The starting design is a nanobody that sits against strands of its target, the plasmid stabilization protein ParE from Rhizobiaceae, and reaches the helices and loops beside them.

Target sequence: MKVFLSEEAIRYVERERAYLAQFSRRASVAFSEQVRRAIQLIGDHPRVGTAVAPAEGIRRFVSAPYHLDYILQADRILIVSIMHARQGPADLEKDEDDVFE

Starting design: QLQLVESGGGLVQPGGSLRLSCEASGFTYSSYMTYWYRQAPGKQRELVAFIQRKGEPDYADSVKGRFTISRDNAKNTVYLQMNSLRPEDTAIYYCAKLYKPGRIPRLYWGKGTPVTVSS

Computed backbone of the complex, before any changes:
């Protein structure tokens, strides 16, 4: 099944890669591979995640320490959020930078 | 206070066109991600199209080449231009935006605008 990433999810991956690269290039590469494998698994097994918002059709796949939240549709999957399990909700406030322009 | 207001629905003959609008207000942290969904009688709500700030918009296979999603940032409005309409396009059309009131994402839905395609 085709998998699409939201701008928020892409932005998180880019930030986390850059953050990890400050300490270890290997950690940054490992994170990228971890996300790639998680996305592939979700695409191969669309119901692998737990239903966390059933009315919206939103499921959560856990690839510790990360959560990948996705919307399961008939013909596609939309990754709407990728976040560290211990990060607060302030990550959605980063989209305010897009509103100021 | 969050609002999504759809307009532009109506009755149209097969082969006709309609342009739907979704005007957003009150979203202080909203993503540029805006979705169009539709729900036909007796069916589940399905994704029709979505648009992001950057990158290409995307469409359900059933509407690709007939529908075009676009954005007017000055008006905080997203449009769905629907051409070559078919009876199977008959549905209530909803716009939706992603928001995250806690650690779990949610979709905020408009009230919907009905579209009927029939002779």

All binding outcomes and structures described here come from computation, and none has been measured. Residues are numbered sequentially along each chain, not by an antibody scheme.

In the binder's CDR1, Met33 rests on target Ser6 and Tyr35 on target Leu78. CDR2 hydrogen bonds to target Glu7 and forms a salt bridge from Asp58 to target Arg76, while framework Leu47 meets target Gln73. CDR3 covers a largely nonpolar target surface that includes Val52, Ile58, Ile71, Val80 and Met83.

## Design 1

S31T changes a CDR1 serine with no lasting contact, and K54Y a CDR2 lysine whose backbone bonds to target Glu7. Predicted binding is essentially unchanged, so the starting sequence remains the working design. Tyr54 keeps the backbone bond, which needs no particular side chain, and adds packing against Glu7 without evident benefit.

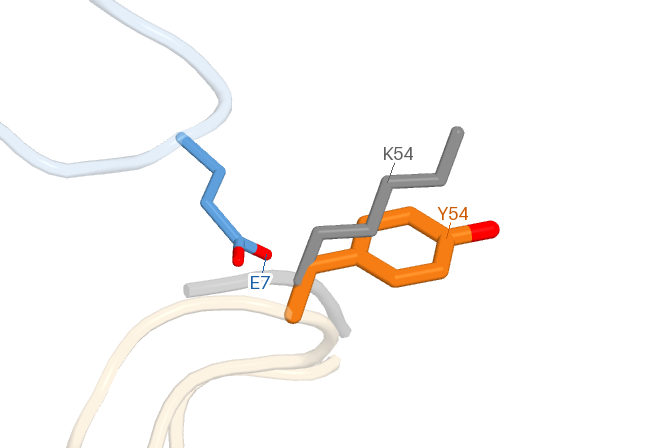
K54Y beside target Glu7, with the old side chain gray, the new one orange and the target blue. Only one of the repeated predictions is pictured each time, with dashes for its possible hydrogen bonds; only those that persist from model to model count as bonds in the text.

## Design 2

G55L replaces a CDR2 glycine that makes no steady contact. K100Y replaces a CDR3 lysine that hydrogen bonds to target Ser81 and lies against Met83.

The result is predicted to bind far better and becomes the working design. Leu55 packs against target Glu7 and bonds to it through the backbone. Tyr100 hydrogen bonds to target Asp69 and Ser81 and rests on Met83 and Pro89. Tyrosine probably suits this mixed surface by offering both a ring and a hydroxyl, although either substitution may contribute.

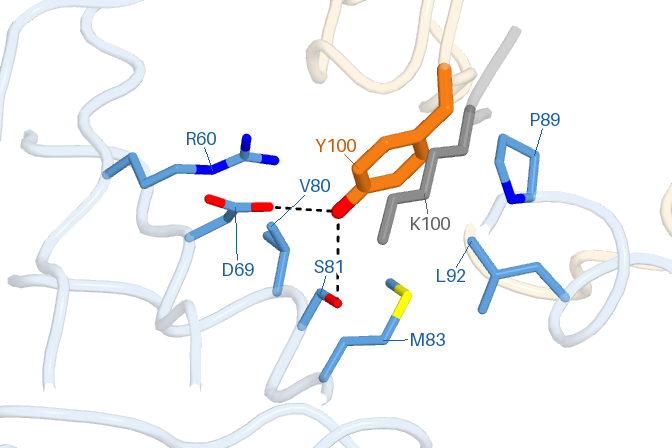
K100Y among target Asp69, Ser81, Met83 and Pro89.

## Design 3

M33A, L55P and Y100K alter the residues touching target Ser6, Glu7 and the site around Ser81, respectively. Predicted binding is reduced. The binder shifts, Ala33 and Pro55 make no lasting contacts, and Lys100 turns to a salt bridge with target Glu8. That charge pair apparently cannot offset losses in all three loops.

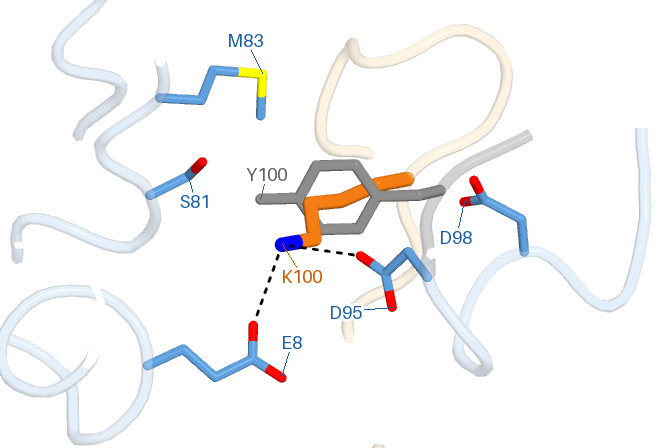
Y100K with target Glu8, Ser81 and Met83.

## Design 4

D58W replaces the aspartate that pairs with target Arg76 and touches Phe4. R106W replaces a CDR3 arginine that only grazes the target around Glu56. This design is far inferior by the score. Trp58 lies against Phe4 and Arg76 without the salt bridge, and Trp106 scarcely reaches the target. Trading a polar contact for bulk may account for part of the loss.

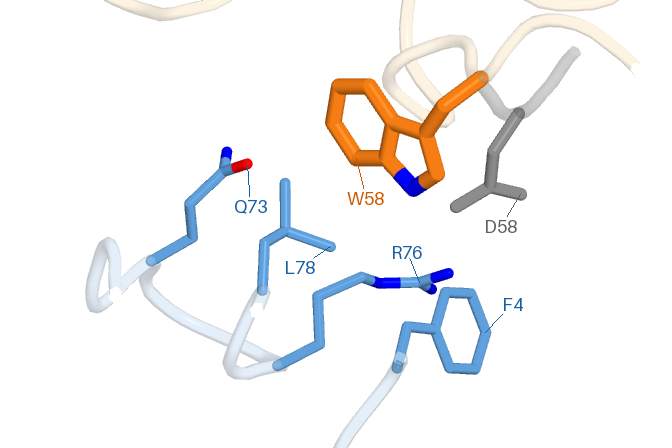
D58W near target Phe4, Gln73, Arg76 and Leu78.

## Design 5

S30N changes a CDR1 residue with no regular partner. P105I and L107H change CDR3, where the proline fits against target Val52, Ile58 and Asp69 and the leucine holds target Glu56 by packing and a backbone bond. Predicted binding is greatly reduced. No reliable pose emerges, so disruption of the loop's shape or packing is only a conjecture.

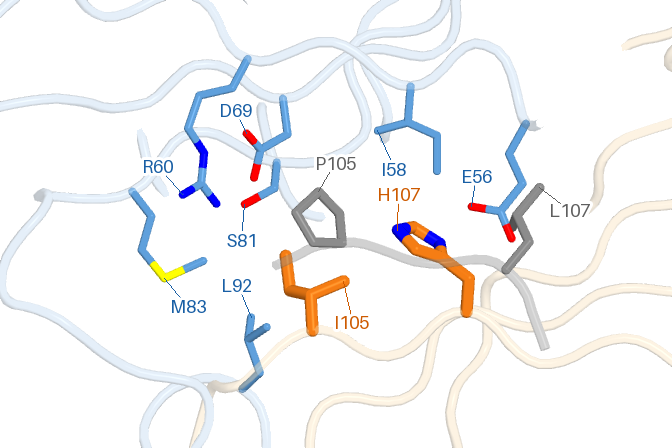
P105I and L107H overlaid on the earlier pose, with target Glu56, Ile58 and Asp69.

## Design 6

S30M alters the same free serine, Y100L removes the tyrosine bonded to target Asp69 and Ser81, and R103K changes a CDR3 residue whose backbone bonds to target Arg60. The design is predicted to bind far worse and cannot be placed with confidence. Leucine lacks the tyrosine's hydroxyl, a plausible cause that these combined changes do not isolate.

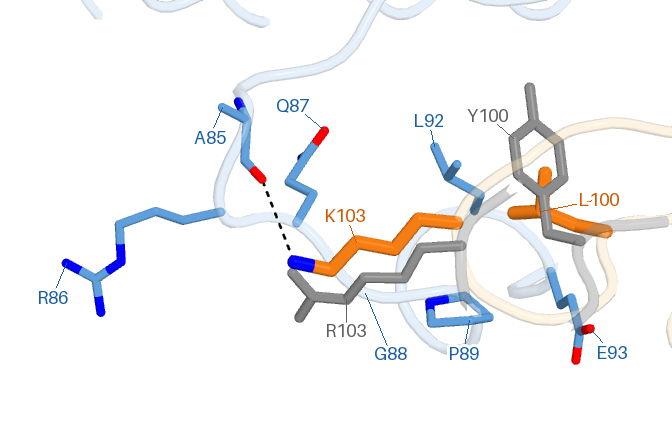
R103K and Y100L near target Ala85, Gln87, Pro89 and Leu92.

## Design 7

Y29K replaces a CDR1 tyrosine lying on target Leu92 and Glu93, F50I a CDR2 ring on target Leu78, and D58A the partner of target Arg76. By the score, the combination is inferior. Ile50 still reaches Leu78, but Lys29 merely brushes the target's acidic tail. Ala58 and framework Asp61 both lack their positions' former salt bridges to Arg76, suggesting a cost to leaving that arginine without these polar partners.

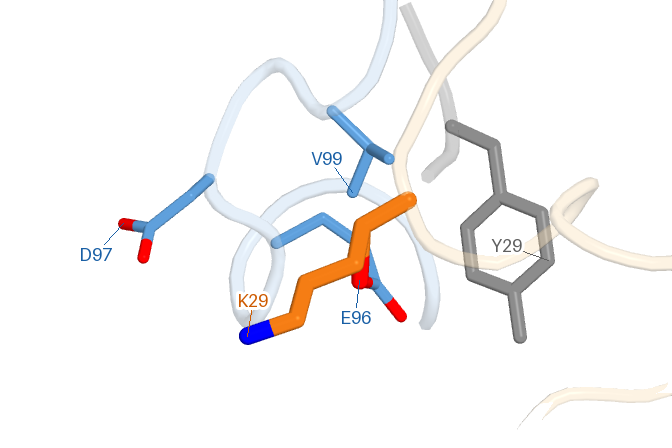
Y29K with target Glu96, Asp97 and Val99.

## Design 8

Y29L and Y100I make two tyrosines aliphatic, one on target Leu92 and Glu93, the other bonded to target Asp69 and Ser81. A large reduction in predicted binding follows. In the shifted pose, Leu29 has no stable contact, and Ile100 touches target Met83 and Leu92 without hydrogen bonding. Nonpolar packing alone seems a poor substitute at position 100.

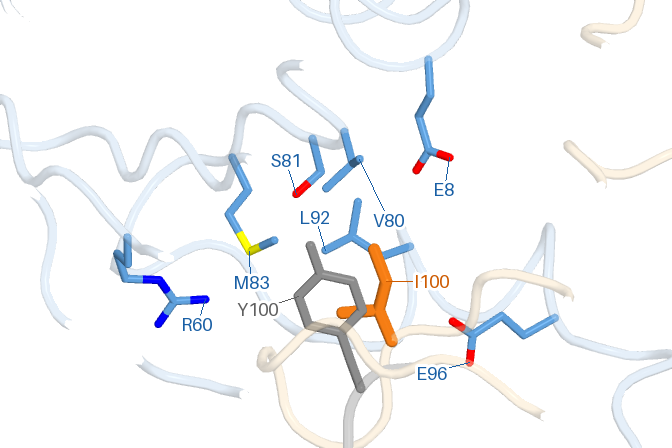
Y100I among target Ser81, Met83 and Leu92.

## Design 9

Q52R changes a CDR2 glutamine that touches target Ser6 and bonds to the backbone of Glu7. Y100L and L107N change the residues at target Ser81 and Glu56. This design is far inferior by the score. Three contact regions change at once and the pose is too uncertain to read, so the cause remains unassigned.

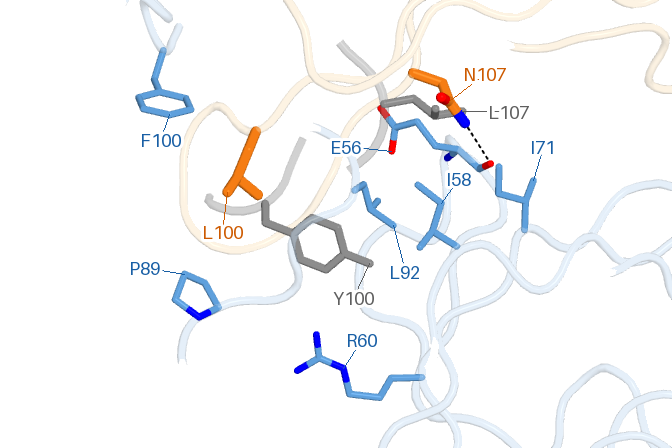
Y100L and L107N with target Glu56, Ile58, Ile71 and Pro89.

## Design 10

S30K puts a charge on the unengaged CDR1 position, and L107G removes the side chain resting on target Glu56. The pair is predicted to bind worse. The binder moves, bringing Lys30 onto target Val99, and Gly107 retains only the backbone bond. Binder Leu98 also leaves target Val80, and Tyr100 loses its bond to target Ser81, so Leu107 may help seat the whole of CDR3.

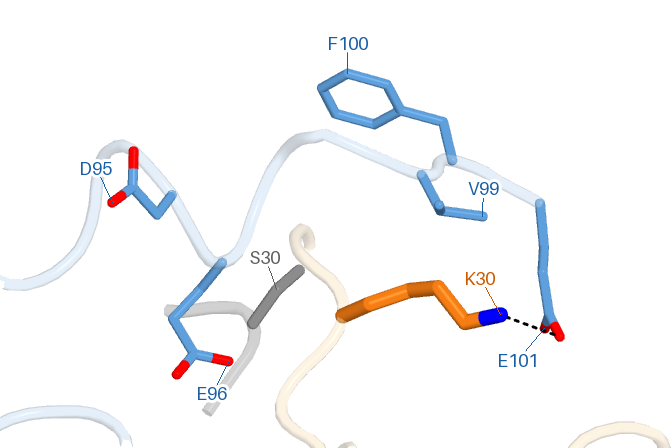
S30K near target Glu96, Val99 and Phe100.

## Design 11

S30D and R106S change residues with little or no target contact, while Y100L replaces the ring on target Met83 and Pro89. Predicted binding is sharply reduced, and no dependable pose is found. Loss of the tyrosine is the likeliest reason, though added negative charge and a lost arginine could also matter near acidic target residues.

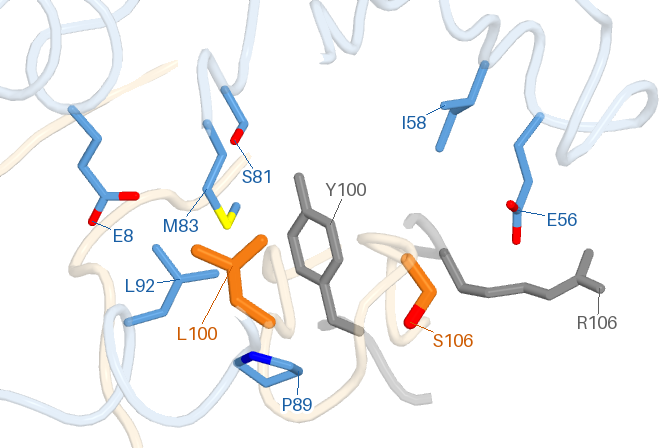
Y100L and R106S overlaid on the earlier pose, with target Glu56, Ser81 and Met83.

## Design 12

K54Y and L55G alter two residues on target Glu7, and Y100K returns lysine to the site at target Ser81. The design is inferior by the score. Both backbone bonds to Glu7 survive a change of pose, but Gly55 offers no packing. Lys100 touches target Met83 and pairs with Glu8 instead of bonding to Asp69 and Ser81. Undoing both substitutions of design 2 probably explains the loss.

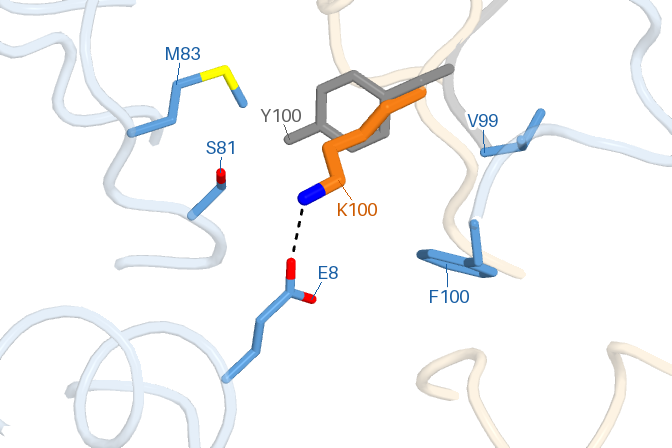
Y100K beside target Glu8, Ser81, Met83 and Val99.

## Design 13

S31R changes a serine that skims target Glu8, Y59F a CDR2 tyrosine whose backbone bonds to target Arg76, and P105D the proline on target Val52, Ile58 and Asp69. The variant is predicted to bind much worse. Its placement is uncertain, but an aspartate would plausibly be unfavorable between two nonpolar side chains and another acid.

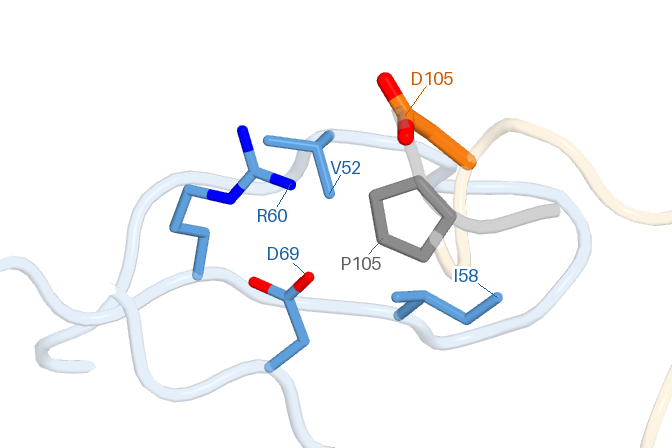
P105D among target Val52, Ile58, Arg60 and Asp69.

## Design 14

Y29F removes the hydroxyl from the ring on target Leu92 and Glu93, while K54E and L55F alter the pair on target Glu7. Predicted binding stays about the same, and the working design is retained.

The pose shifts and Phe29 disengages. Glu54 gains a salt bridge to target Arg11 but sits near the like charge of Glu7, and Phe55 extends to target Ile10. Both backbone bonds to Glu7 persist, which may explain the tolerance.

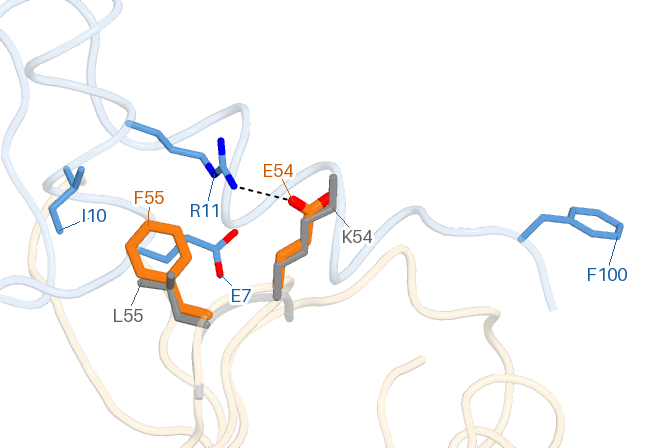
L55F and K54E with target Glu7, Ile10 and Arg11.

## Design 15

D58N neutralizes the aspartate paired with target Arg76. R103G removes the side chain from a residue bonded through its backbone to target Arg60, and I104T changes a neighbor in faint contact with target Val52 and Arg60.

Predicted binding is improved, and all three substitutions enter the working design. In an adjusted pose, Asn58 hydrogen bonds to Arg76, Gly103 keeps the backbone bond, and Thr104 settles against Val52. Framework Leu47 now engages Arg76 too, while binder Asp61 exchanges its salt bridge there for a backbone bond to target Asp75. No substitution can be credited alone, but a neutral polar partner appears sufficient for Arg76.

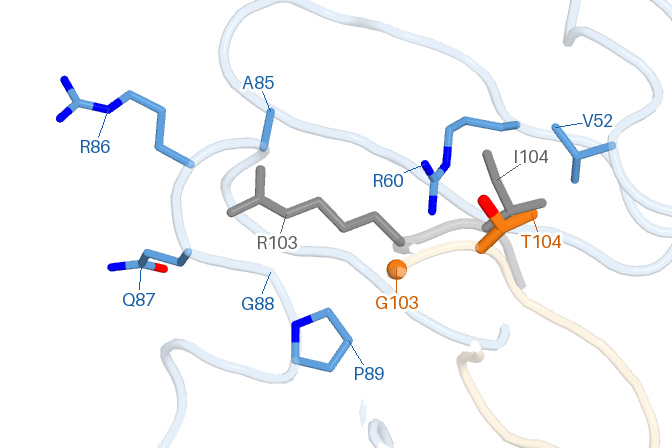
R103G and I104T near target Val52, Arg60 and Gln87.

## Design 16

Y29F changes a residue that now has no steady contact, L55K the leucine on target Glu7, and Y100H the tyrosine bonded to target Asp69 and Ser81. Relative to the new working design, predicted binding is reduced. Lys55 preserves the Glu7 contacts and adds target Ile10, whereas His100 keeps only target Met83. The shorter ring probably cannot reach the tyrosine's polar partners.

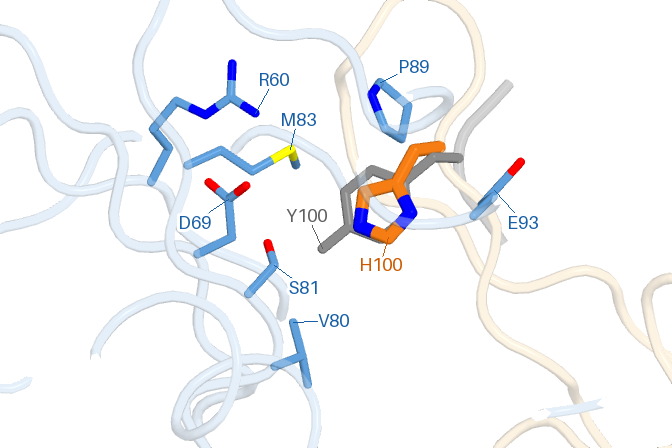
Y100H among target Asp69, Ser81, Met83 and Pro89.

## Design 17

Y35V shortens a CDR1 residue resting on target Ile71, L55Y enlarges the one on target Glu7, and Y100L replaces the ring between target Met83 and Pro89. This design is predicted to bind worse. The binder shifts, with Tyr55 packing against target Glu7 and Ile10 but lacking the backbone bond. Val35 loses contact and Leu100 makes only glancing ones, so each change may contribute.

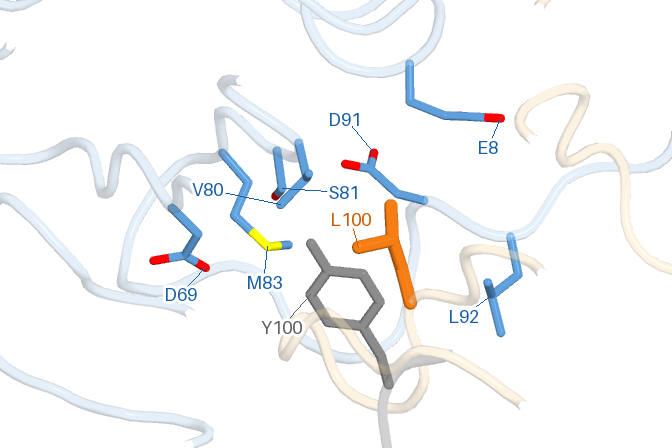
Y100L with target Glu8, Ser81 and Leu92.

## The resulting interface

The best design overall is design 15, which carries G55L, D58N, K100Y, R103G and I104T. It has a confidently modelled interface and is predicted to bind far better than the starting design.

Final sequence: QLQLVESGGGLVQPGGSLRLSCEASGFTYSSYMTYWYRQAPGKQRELVAFIQRKLEPNYADSVKGRFTISRDNAKNTVYLQMNSLRPEDTAIYYCAKLYYPGGTPRLYWGKGTPVTVSS

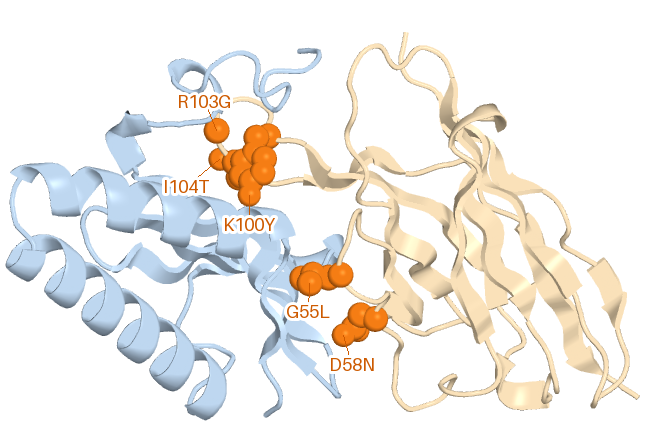
The whole final complex, with the target pale blue, the binder pale orange and side chains that differ from the start as orange spheres.

The predictions favor tyrosine at binder position 100, hydrogen bonded to target Asp69 and Ser81 and packed against Met83 and Pro89. Every design replacing it with lysine, leucine, isoleucine or histidine fares worse, though always alongside other substitutions. Elsewhere in CDR3, they favor Pro105 on target Val52 and Ile58, and Leu107 against target Glu56. Glycine suffices for the backbone bond at 103, with threonine beside it at 104.

In CDR2, the favored pattern is backbone bonding to target Glu7, a packing side chain such as leucine or phenylalanine at 55, and a small polar residue at 58 facing target Arg76. Binder Met33, Tyr35, Leu47, Phe50 and Leu98 supply the surrounding packing. The combined substitutions suggest avoiding tryptophan or alanine at 58, replacing Pro105, and putting glycine or a polar side chain at 107.